# Mutating a nanobody against a polymer-forming cytoskeletal protein

The target is a polymer-forming cytoskeletal protein from Rhizobiaceae, or possibly one domain of it.

Target sequence: MDVLNGRIAGPFEVRNTVELGGQIESGATVRPGATFFIRGLVGGYLRVQKGARAVVRGIVDGDIEIEEGANVEIYGCVTGRIRDYSGCCRKSSDTA

Our binder is a nanobody, starting from this sequence: EVQLVESGGGLVQAGGSLRLSCVASGITISKYMNAWYRQPPGNERDWVATIRDDRTYYADSVKGRFTVSRDNAKNTLYLQMNSLEPEDTATYYCWDGKPTIWGQGTLVTVSS

Folding the sequences together gives this model.
């Protein structure tokens, strides 16, 4: 698992298992087969492609787009819209 | 150089209130996204509240009870916690999105 603690201008493609403790400024895409653990900040957008996984425990400052066949769990903050084409996004607020 | 120092934690009975402070040095917090996180004993660190510009965002578990604010003159982030419950017991961390650093944490214990 790669751990990113610095600041990345972006756009950034997540191609393996990555934990973000730092910041991506201009968007991130999670590629098929990759897993992205977000504890820091993703600015711009987050796109989670088919066969990819994301776990948001930090902040997405922008929109999230979740493709069919992707898996996203949201425990953190999303300032924009969640465009969920997977039908299976889990957000803690939705479970009351 | 850059440092975040949390304070204001302690032991409080359920229903009580606490105000946490986070003093920043080496940066100006007024221009960045700031957040509070908490880590309950033996659990993951979870997001609590975010302030950016004049907008605030809250986890559903704390909405209506917690208020995040900042005082730009004192370079300080605050978390006002009201109607505290035992499940709010955690170490609370201040976070700044640039340079993406954490404070050392302040322990809040809520007894029933």
């Amino acid at each position: 698992m790669d751990v990113l603690n610095g600041r990345i201008a972006g756009p950034f493609e997540v191609r393996n298992t990555v934990e973000l403790g730092g910041q991506i400024e201009s968007g991130a895409t999670v590629r098929p087969g990759a897993t992205f653990f977000i504890r820091g900040l993703v600015g711009g957008y987050l796109r989670v492609q088919k066969g990819a996984r994301a776990v948001v425990r930090g902040i997405v400052d922008g929109d999230i787009e979740i493709e069919e066949g992707a898996n996203v769990e949201i425990y953190g903050c999303v300032t924009g819209r969640i465009r969920d084409y997977s039908g299976c996004c889990r957000k803690s607020s939705d479970t009351a | 150089e850059v440092q975040l120092v949390e304070s204001g934690g302690g032991l409080v009975q359920a229903g009580g209130s606490l105000r946490l402070s986070c003093v920043a040095s080496g940066i100006t917090i007024s221009k960045y996204m700031n957040a509070w996180y908490r880590q309950p004993p033996g659990n993951e660190r979870d997001w609590v509240a975010t302030i950016r510009d004049d907008r605030t965002y809250y986890a559903d578990s704390v909405k209506g009870r917690f208020t995040v604010s900042r005082d730009n003159a004192k370079n300080t982030l605050y978390l006002q916690m009201n109607s505290l419950e035992p499940e709010d017991t955690a170490t609370y961390y201040c976070w700044d999105g640039k340079p993406t650093i954490w404070g050392q944490g302040t322990l809040v214990t809520v007894s029933s």

The site on the target combines strand residues, including hydrophobic Leu41 and Ile59 and acidic Asp61, with loops carrying Arg7, Gln23, Arg39 and Cys77. Numbering is sequential along each chain, with no antibody scheme applied.

All structures and outcomes here are computed predictions, and none has been measured. Each mutant is compared with the parent sequence, meaning the best design so far.

## p.Gly97Thr

How does p.Gly97Thr, in CDR3, alter the interaction? The predicted interaction is enhanced. Glycine only grazes the target's Gln23, while threonine also brushes Arg7 and Leu41. These contacts are light, but a small branched side chain may fill spare room or steady the loop. This mutant becomes the parent sequence.

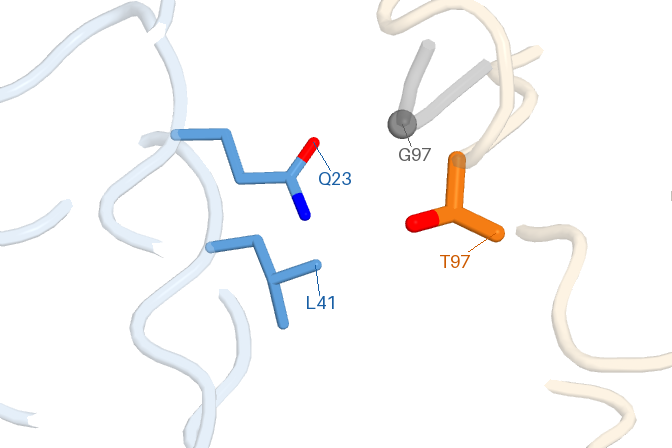
The p.Gly97Thr mutation near target Gln23 and Leu41, with the old side chain gray, the new one orange and target residues blue. Throughout, dashed lines are the polar contacts of just the one model drawn; the description keeps to bonds found in a majority of the models.

## p.Arg52Leu and p.Tyr57Ser

In which direction do p.Arg52Leu and p.Tyr57Ser, both in CDR2, push binding? Sharply downward, by prediction. In the parent sequence, Arg52 forms a salt bridge with target Asp61, and Tyr57 rests against target Cys77 and Thr79. The mutant, lacking both the charge and the ring, cannot be placed reliably on the target. Either loss could be responsible.

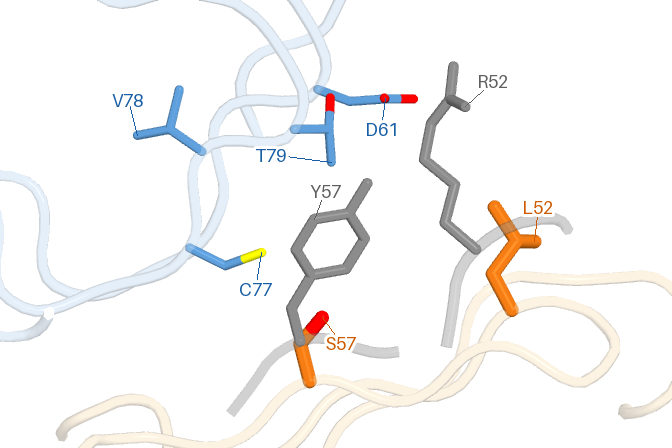
The p.Arg52Leu and p.Tyr57Ser mutations beside target Asp61, Cys77 and Thr79.

## p.Pro99Asp

Is there any binding benefit from p.Pro99Asp in CDR3? Neither benefit nor harm is predicted. Like proline, aspartate merely skims target Arg7, forming no salt bridge despite the opposite charges. Binder Lys98 gains a backbone hydrogen bond to Arg7, to little apparent effect. Proline stays.

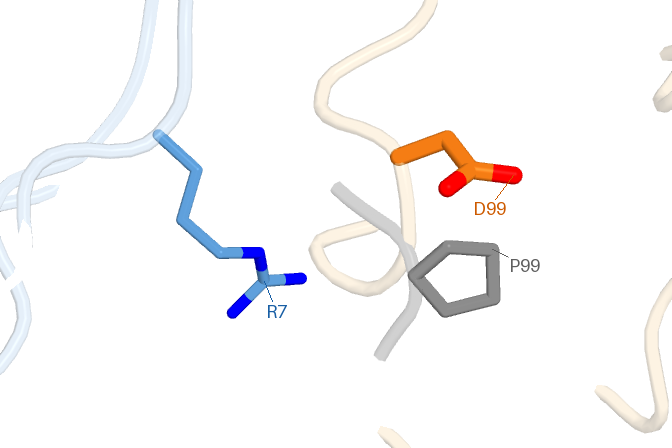
The p.Pro99Asp mutation next to target Arg7.

## p.Arg52Glu

What does p.Arg52Glu do to the interaction? It diminishes it in the model. The salt bridge to target Asp61 gives way to neighboring negative charges, which probably repel. The parent sequence keeps its arginine.

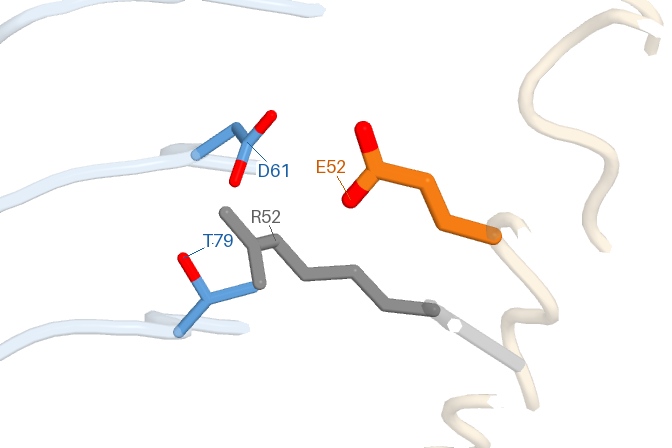
The p.Arg52Glu mutation with target Asp61 and Thr79.

## p.Pro99His and p.Thr100Phe

Which way do p.Pro99His and p.Thr100Phe move binding? Strongly upward, according to the prediction. His99 makes a backbone hydrogen bond to target Arg7, which proline hardly reached. Phe100 gives up threonine's hydrogen bond to target Gln23 but spreads its packing from Gly22 and Gln23 to Gly6 and Arg7. Glycines leave backbone exposed, plausibly a good bed for a flat ring.

The framework contacts shift too. Binder Tyr37 and Arg45 gain hydrogen bonds to target Gly40 and Arg39, respectively, while binder Asp46 and Trp47 lose their bonds to target Arg57. This comparison cannot divide the credit between the mutations, and both enter the parent sequence.

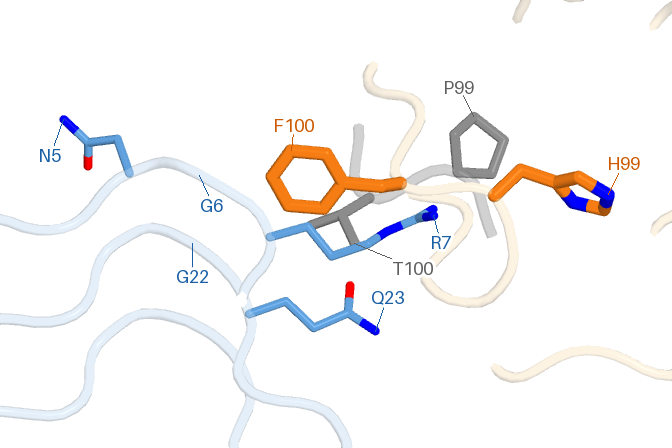
The p.Pro99His and p.Thr100Phe mutations among target Gly6, Arg7, Gly22 and Gln23.

## p.Arg52Trp

Does binding gain anything from p.Arg52Trp? No, it is a major predicted liability. Arginine lies against target Asp61 and Thr79 and pairs with the aspartate's charge, whereas the tryptophan mutant has no dependable modelled position. A bulky neutral ring seems a poor substitute for that pairing, and it is dropped.

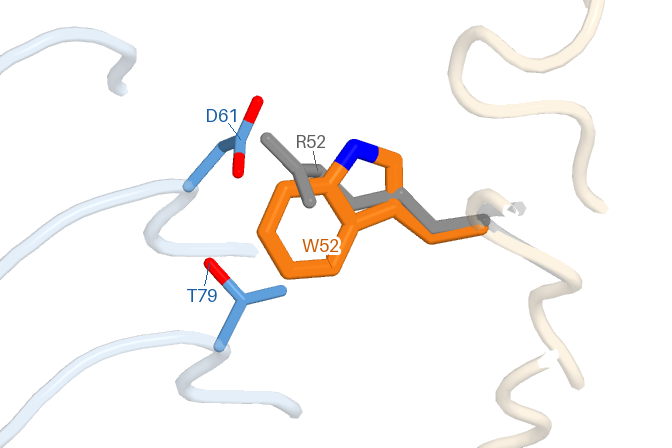
The p.Arg52Trp mutant laid onto the parent sequence's pose, by target Asp61 and Thr79.

## p.Arg52Tyr

How does p.Arg52Tyr change the interaction? The computed interaction is greatly weakened. Tyrosine leaves target Asp61 and Thr79 and only grazes Gln23, while binder Glu44 and Arg45 lose their bonds to target Arg39. This suggests that the nanobody shifts without its salt bridge to Asp61. Arginine remains.

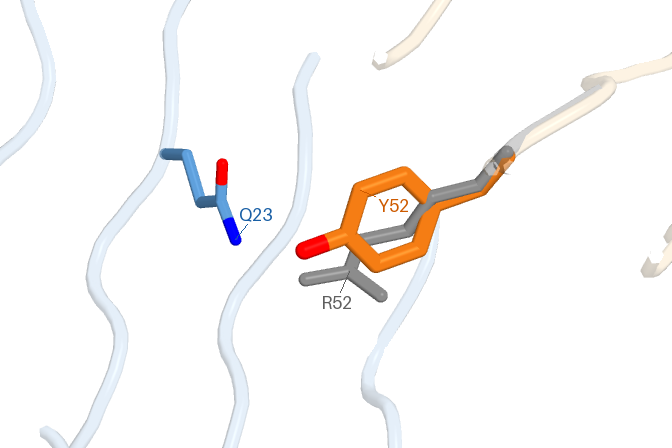
The p.Arg52Tyr mutation near target Gln23, with the parent sequence laid onto the mutant's pose.

## p.Arg52Ala

Where does p.Arg52Ala send binding? Steeply downward in the model. Alanine makes no lasting contact with the target, and binder Asp60 loses its hydrogen bond to target Ser92. Alanine is too small to crowd anything, so the likely cause is the missing reach and charge of arginine. The parent sequence stands.

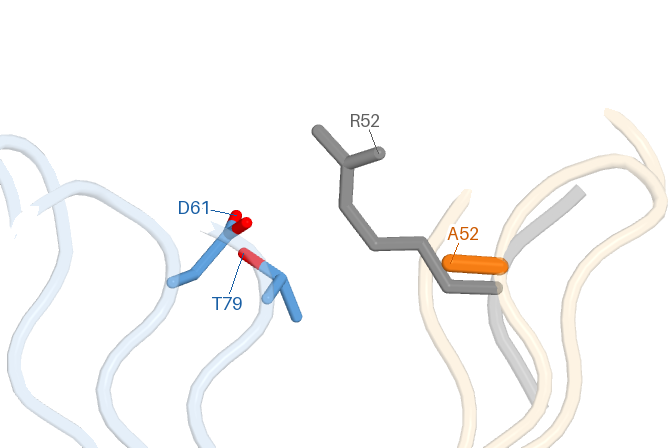
The p.Arg52Ala mutation opposite target Asp61 and Thr79.

## p.Tyr57Lys and p.Thr97Arg

Do p.Tyr57Lys and p.Thr97Arg bring any binding benefit? None, and the predicted cost is large. Binder Lys57 keeps tyrosine's contact with target Cys77 but loses Thr79. Arg97 retains threonine's contacts with target Gln23 and Leu41, adding a backbone hydrogen bond to Arg7 and salt bridges to Glu25 and Asp61.

Meanwhile, binder Tyr37 and Arg45 lose their hydrogen bonds to target Arg39, and the bonds to target Arg57 return. The new salt bridges may fail to offset a poorer fit, though neither mutation can be blamed individually. Both are discarded.

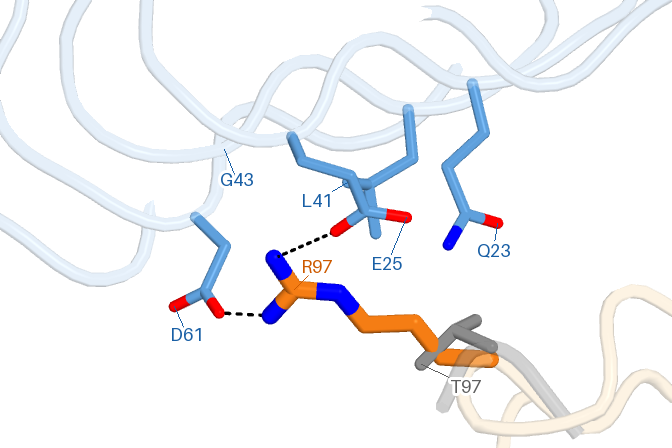
The p.Thr97Arg mutation among target Gln23, Glu25, Leu41 and Asp61.

## p.His99Asn

What effect does p.His99Asn have on the interaction? It leaves the predicted interaction essentially unaltered. Asparagine preserves the backbone hydrogen bond to target Arg7. Together with the earlier aspartate result, this suggests that the side chain here matters little. Histidine is retained.

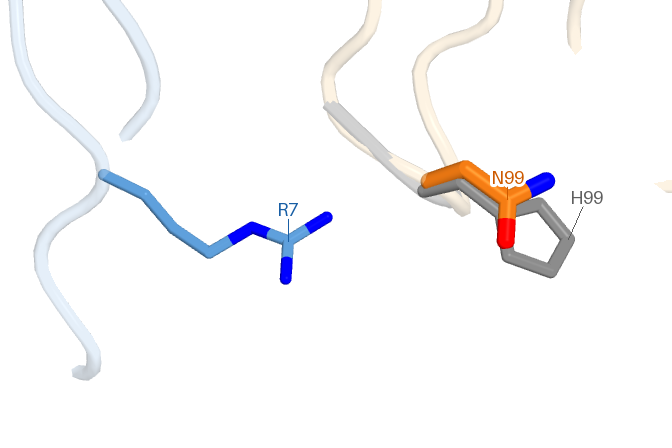
The p.His99Asn mutation alongside target Arg7.

## p.Trp95Glu

In which direction does p.Trp95Glu, in CDR3, push binding? Far downward, as modelled. Tryptophan covers target Gln23, Gly40 and Leu41, but with glutamate no convincing complex emerges. Replacing a broad ring with a charge probably leaves this largely nonpolar patch without a suitable partner. Tryptophan stays.

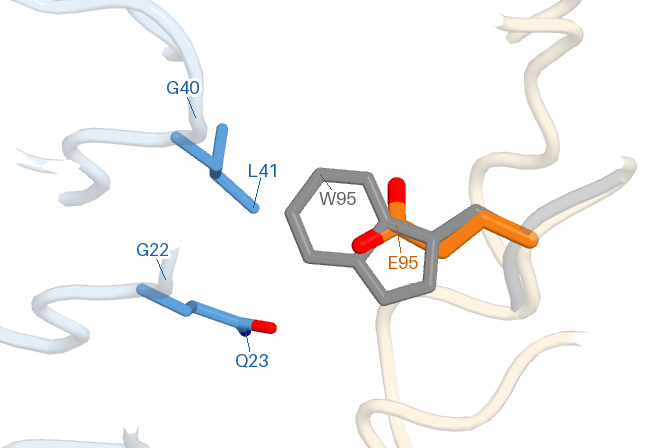
The p.Trp95Glu mutant laid onto the parent sequence's pose, near target Gln23, Gly40 and Leu41.

## p.Phe100Leu

Is there a binding benefit from p.Phe100Leu? No, it is a predicted liability. Leucine still meets target Gly6, Arg7 and Gln23 but misses Gly22. Among other shifts, binder Tyr37 loses its hydrogen bond to target Gly40, while binder Tyr32 gains one to target Asp61. The ring appears to cover these loops better, supporting a role for phenylalanine in the earlier double mutant. It is kept.

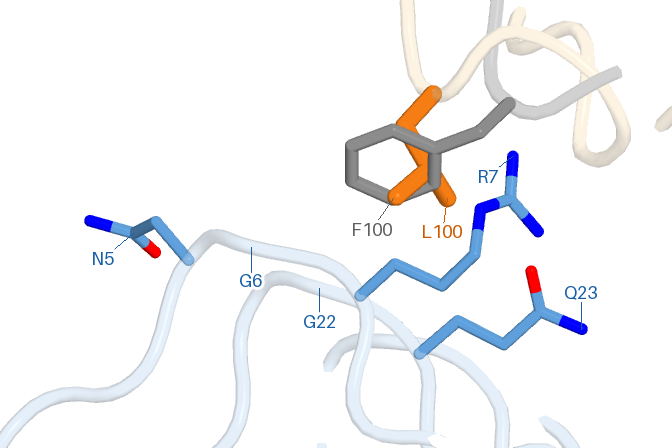
The p.Phe100Leu mutation against target Gly6, Arg7, Gly22 and Gln23.

## p.Arg55Ser

How does p.Arg55Ser, in CDR2, alter the interaction? Hardly at all, by prediction. Neither arginine nor serine holds a consistent contact with the target, which probably explains why this charge is dispensable. The parent sequence is unchanged.

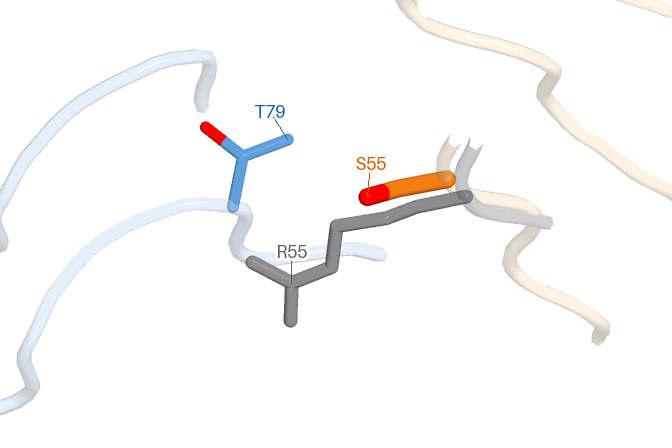
The p.Arg55Ser mutation, shown with target Thr79.

## p.Met33Leu

Which way does p.Met33Leu, in CDR1, move binding? Upward in the model. Leucine keeps methionine's packing against target Ile59 and Asp61 and adds Leu41. Its compact, branched shape seems to fit these strands well, even though binder Asp60 loses its hydrogen bond to target Ser92. This mutant becomes the parent sequence.

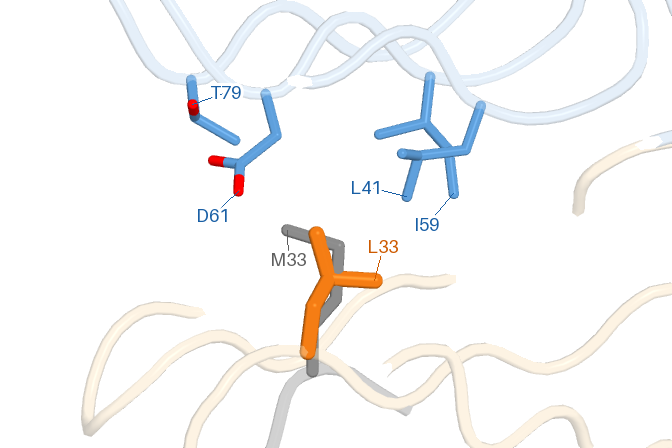
The p.Met33Leu mutation facing target Leu41, Ile59 and Asp61.

## p.Leu33Phe

Does p.Leu33Phe offer any binding benefit? No, a heavy penalty is predicted. Phenylalanine touches the same target residues as leucine, Leu41, Ile59 and Asp61, so the contacts do not explain the result. The rigid ring may be too large for the space. Leucine is kept.

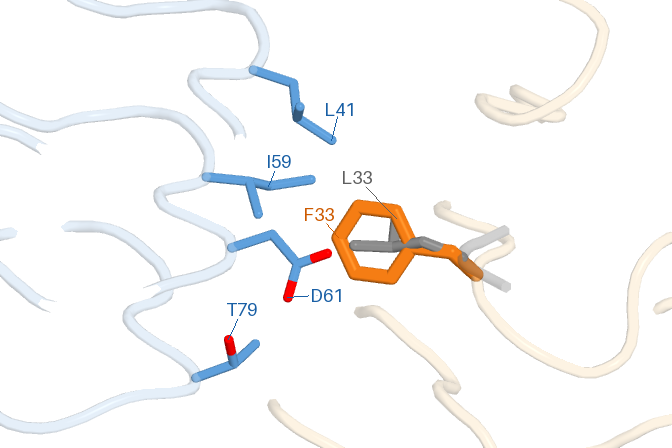
The p.Leu33Phe mutation beside target Leu41, Ile59 and Asp61.

## p.Thr97Leu

What does p.Thr97Leu do to the interaction? It greatly diminishes the predicted interaction. Leucine keeps threonine's backbone hydrogen bond to target Gln23 and its packing against Leu41, but binder Trp95 loses contact with both residues. The larger side chain may displace the tryptophan, a size limit that would also fit the Arg97 double mutant. Threonine stays.

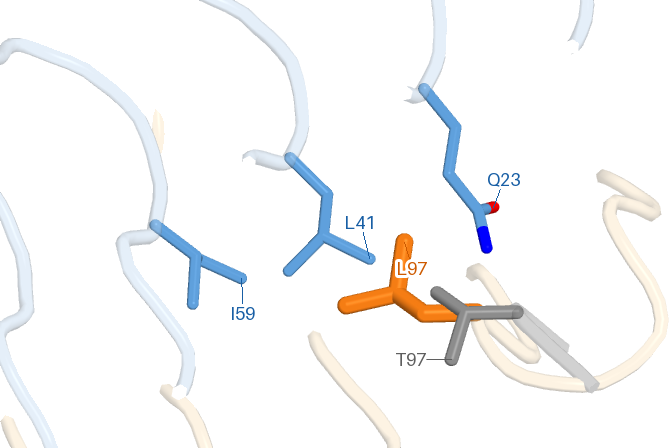
The p.Thr97Leu mutation near target Gln23, Leu41 and Ile59.

## What this target wants

The best design carries p.Met33Leu, p.Gly97Thr, p.Pro99His and p.Thr100Phe. It is predicted to bind far better than the starting nanobody, with a confidently modelled interface.

Final sequence: EVQLVESGGGLVQAGGSLRLSCVASGITISKYLNAWYRQPPGNERDWVATIRDDRTYYADSVKGRFTVSRDNAKNTLYLQMNSLEPEDTATYYCWDTKHFIWGQGTLVTVSS

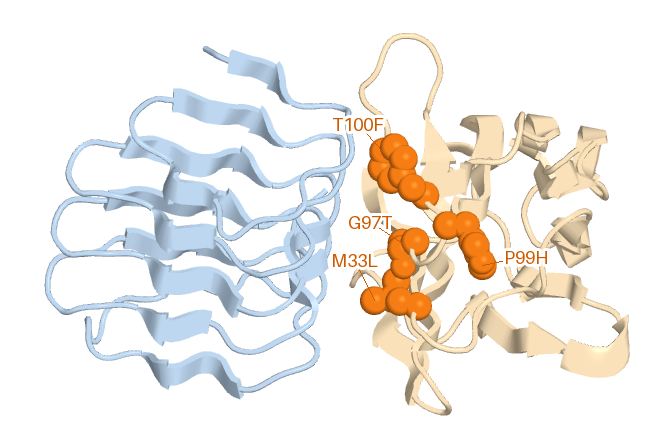
The final complex, with the target pale blue, the binder pale orange and side chains that differ from the start as orange spheres.

The predictions favor closely fitted packing around target Leu41 and Ile59. On the binder, that means a broad tryptophan at 95, a medium-sized leucine at 33 and a small threonine at 97. They also favor a long, positive arginine at binder position 52 to pair with target Asp61, and an aromatic ring at 100 over target Gly6, Arg7, Gly22 and Gln23.

Binder Tyr57 covers target Cys77 and Thr79, though it is never mutated alone. Framework residues Tyr37, Asp46 and Trp47, also untested individually, extend the interface across target Arg39, Ile59 and Cys77. Binder positions 55 and 99 appear tolerant.

The changes to avoid, by these predictions, are removing the positive charge at binder position 52, putting an acid at 95, trading the ring at 100 for leucine, and adding bulk beyond leucine at 33 or threonine at 97.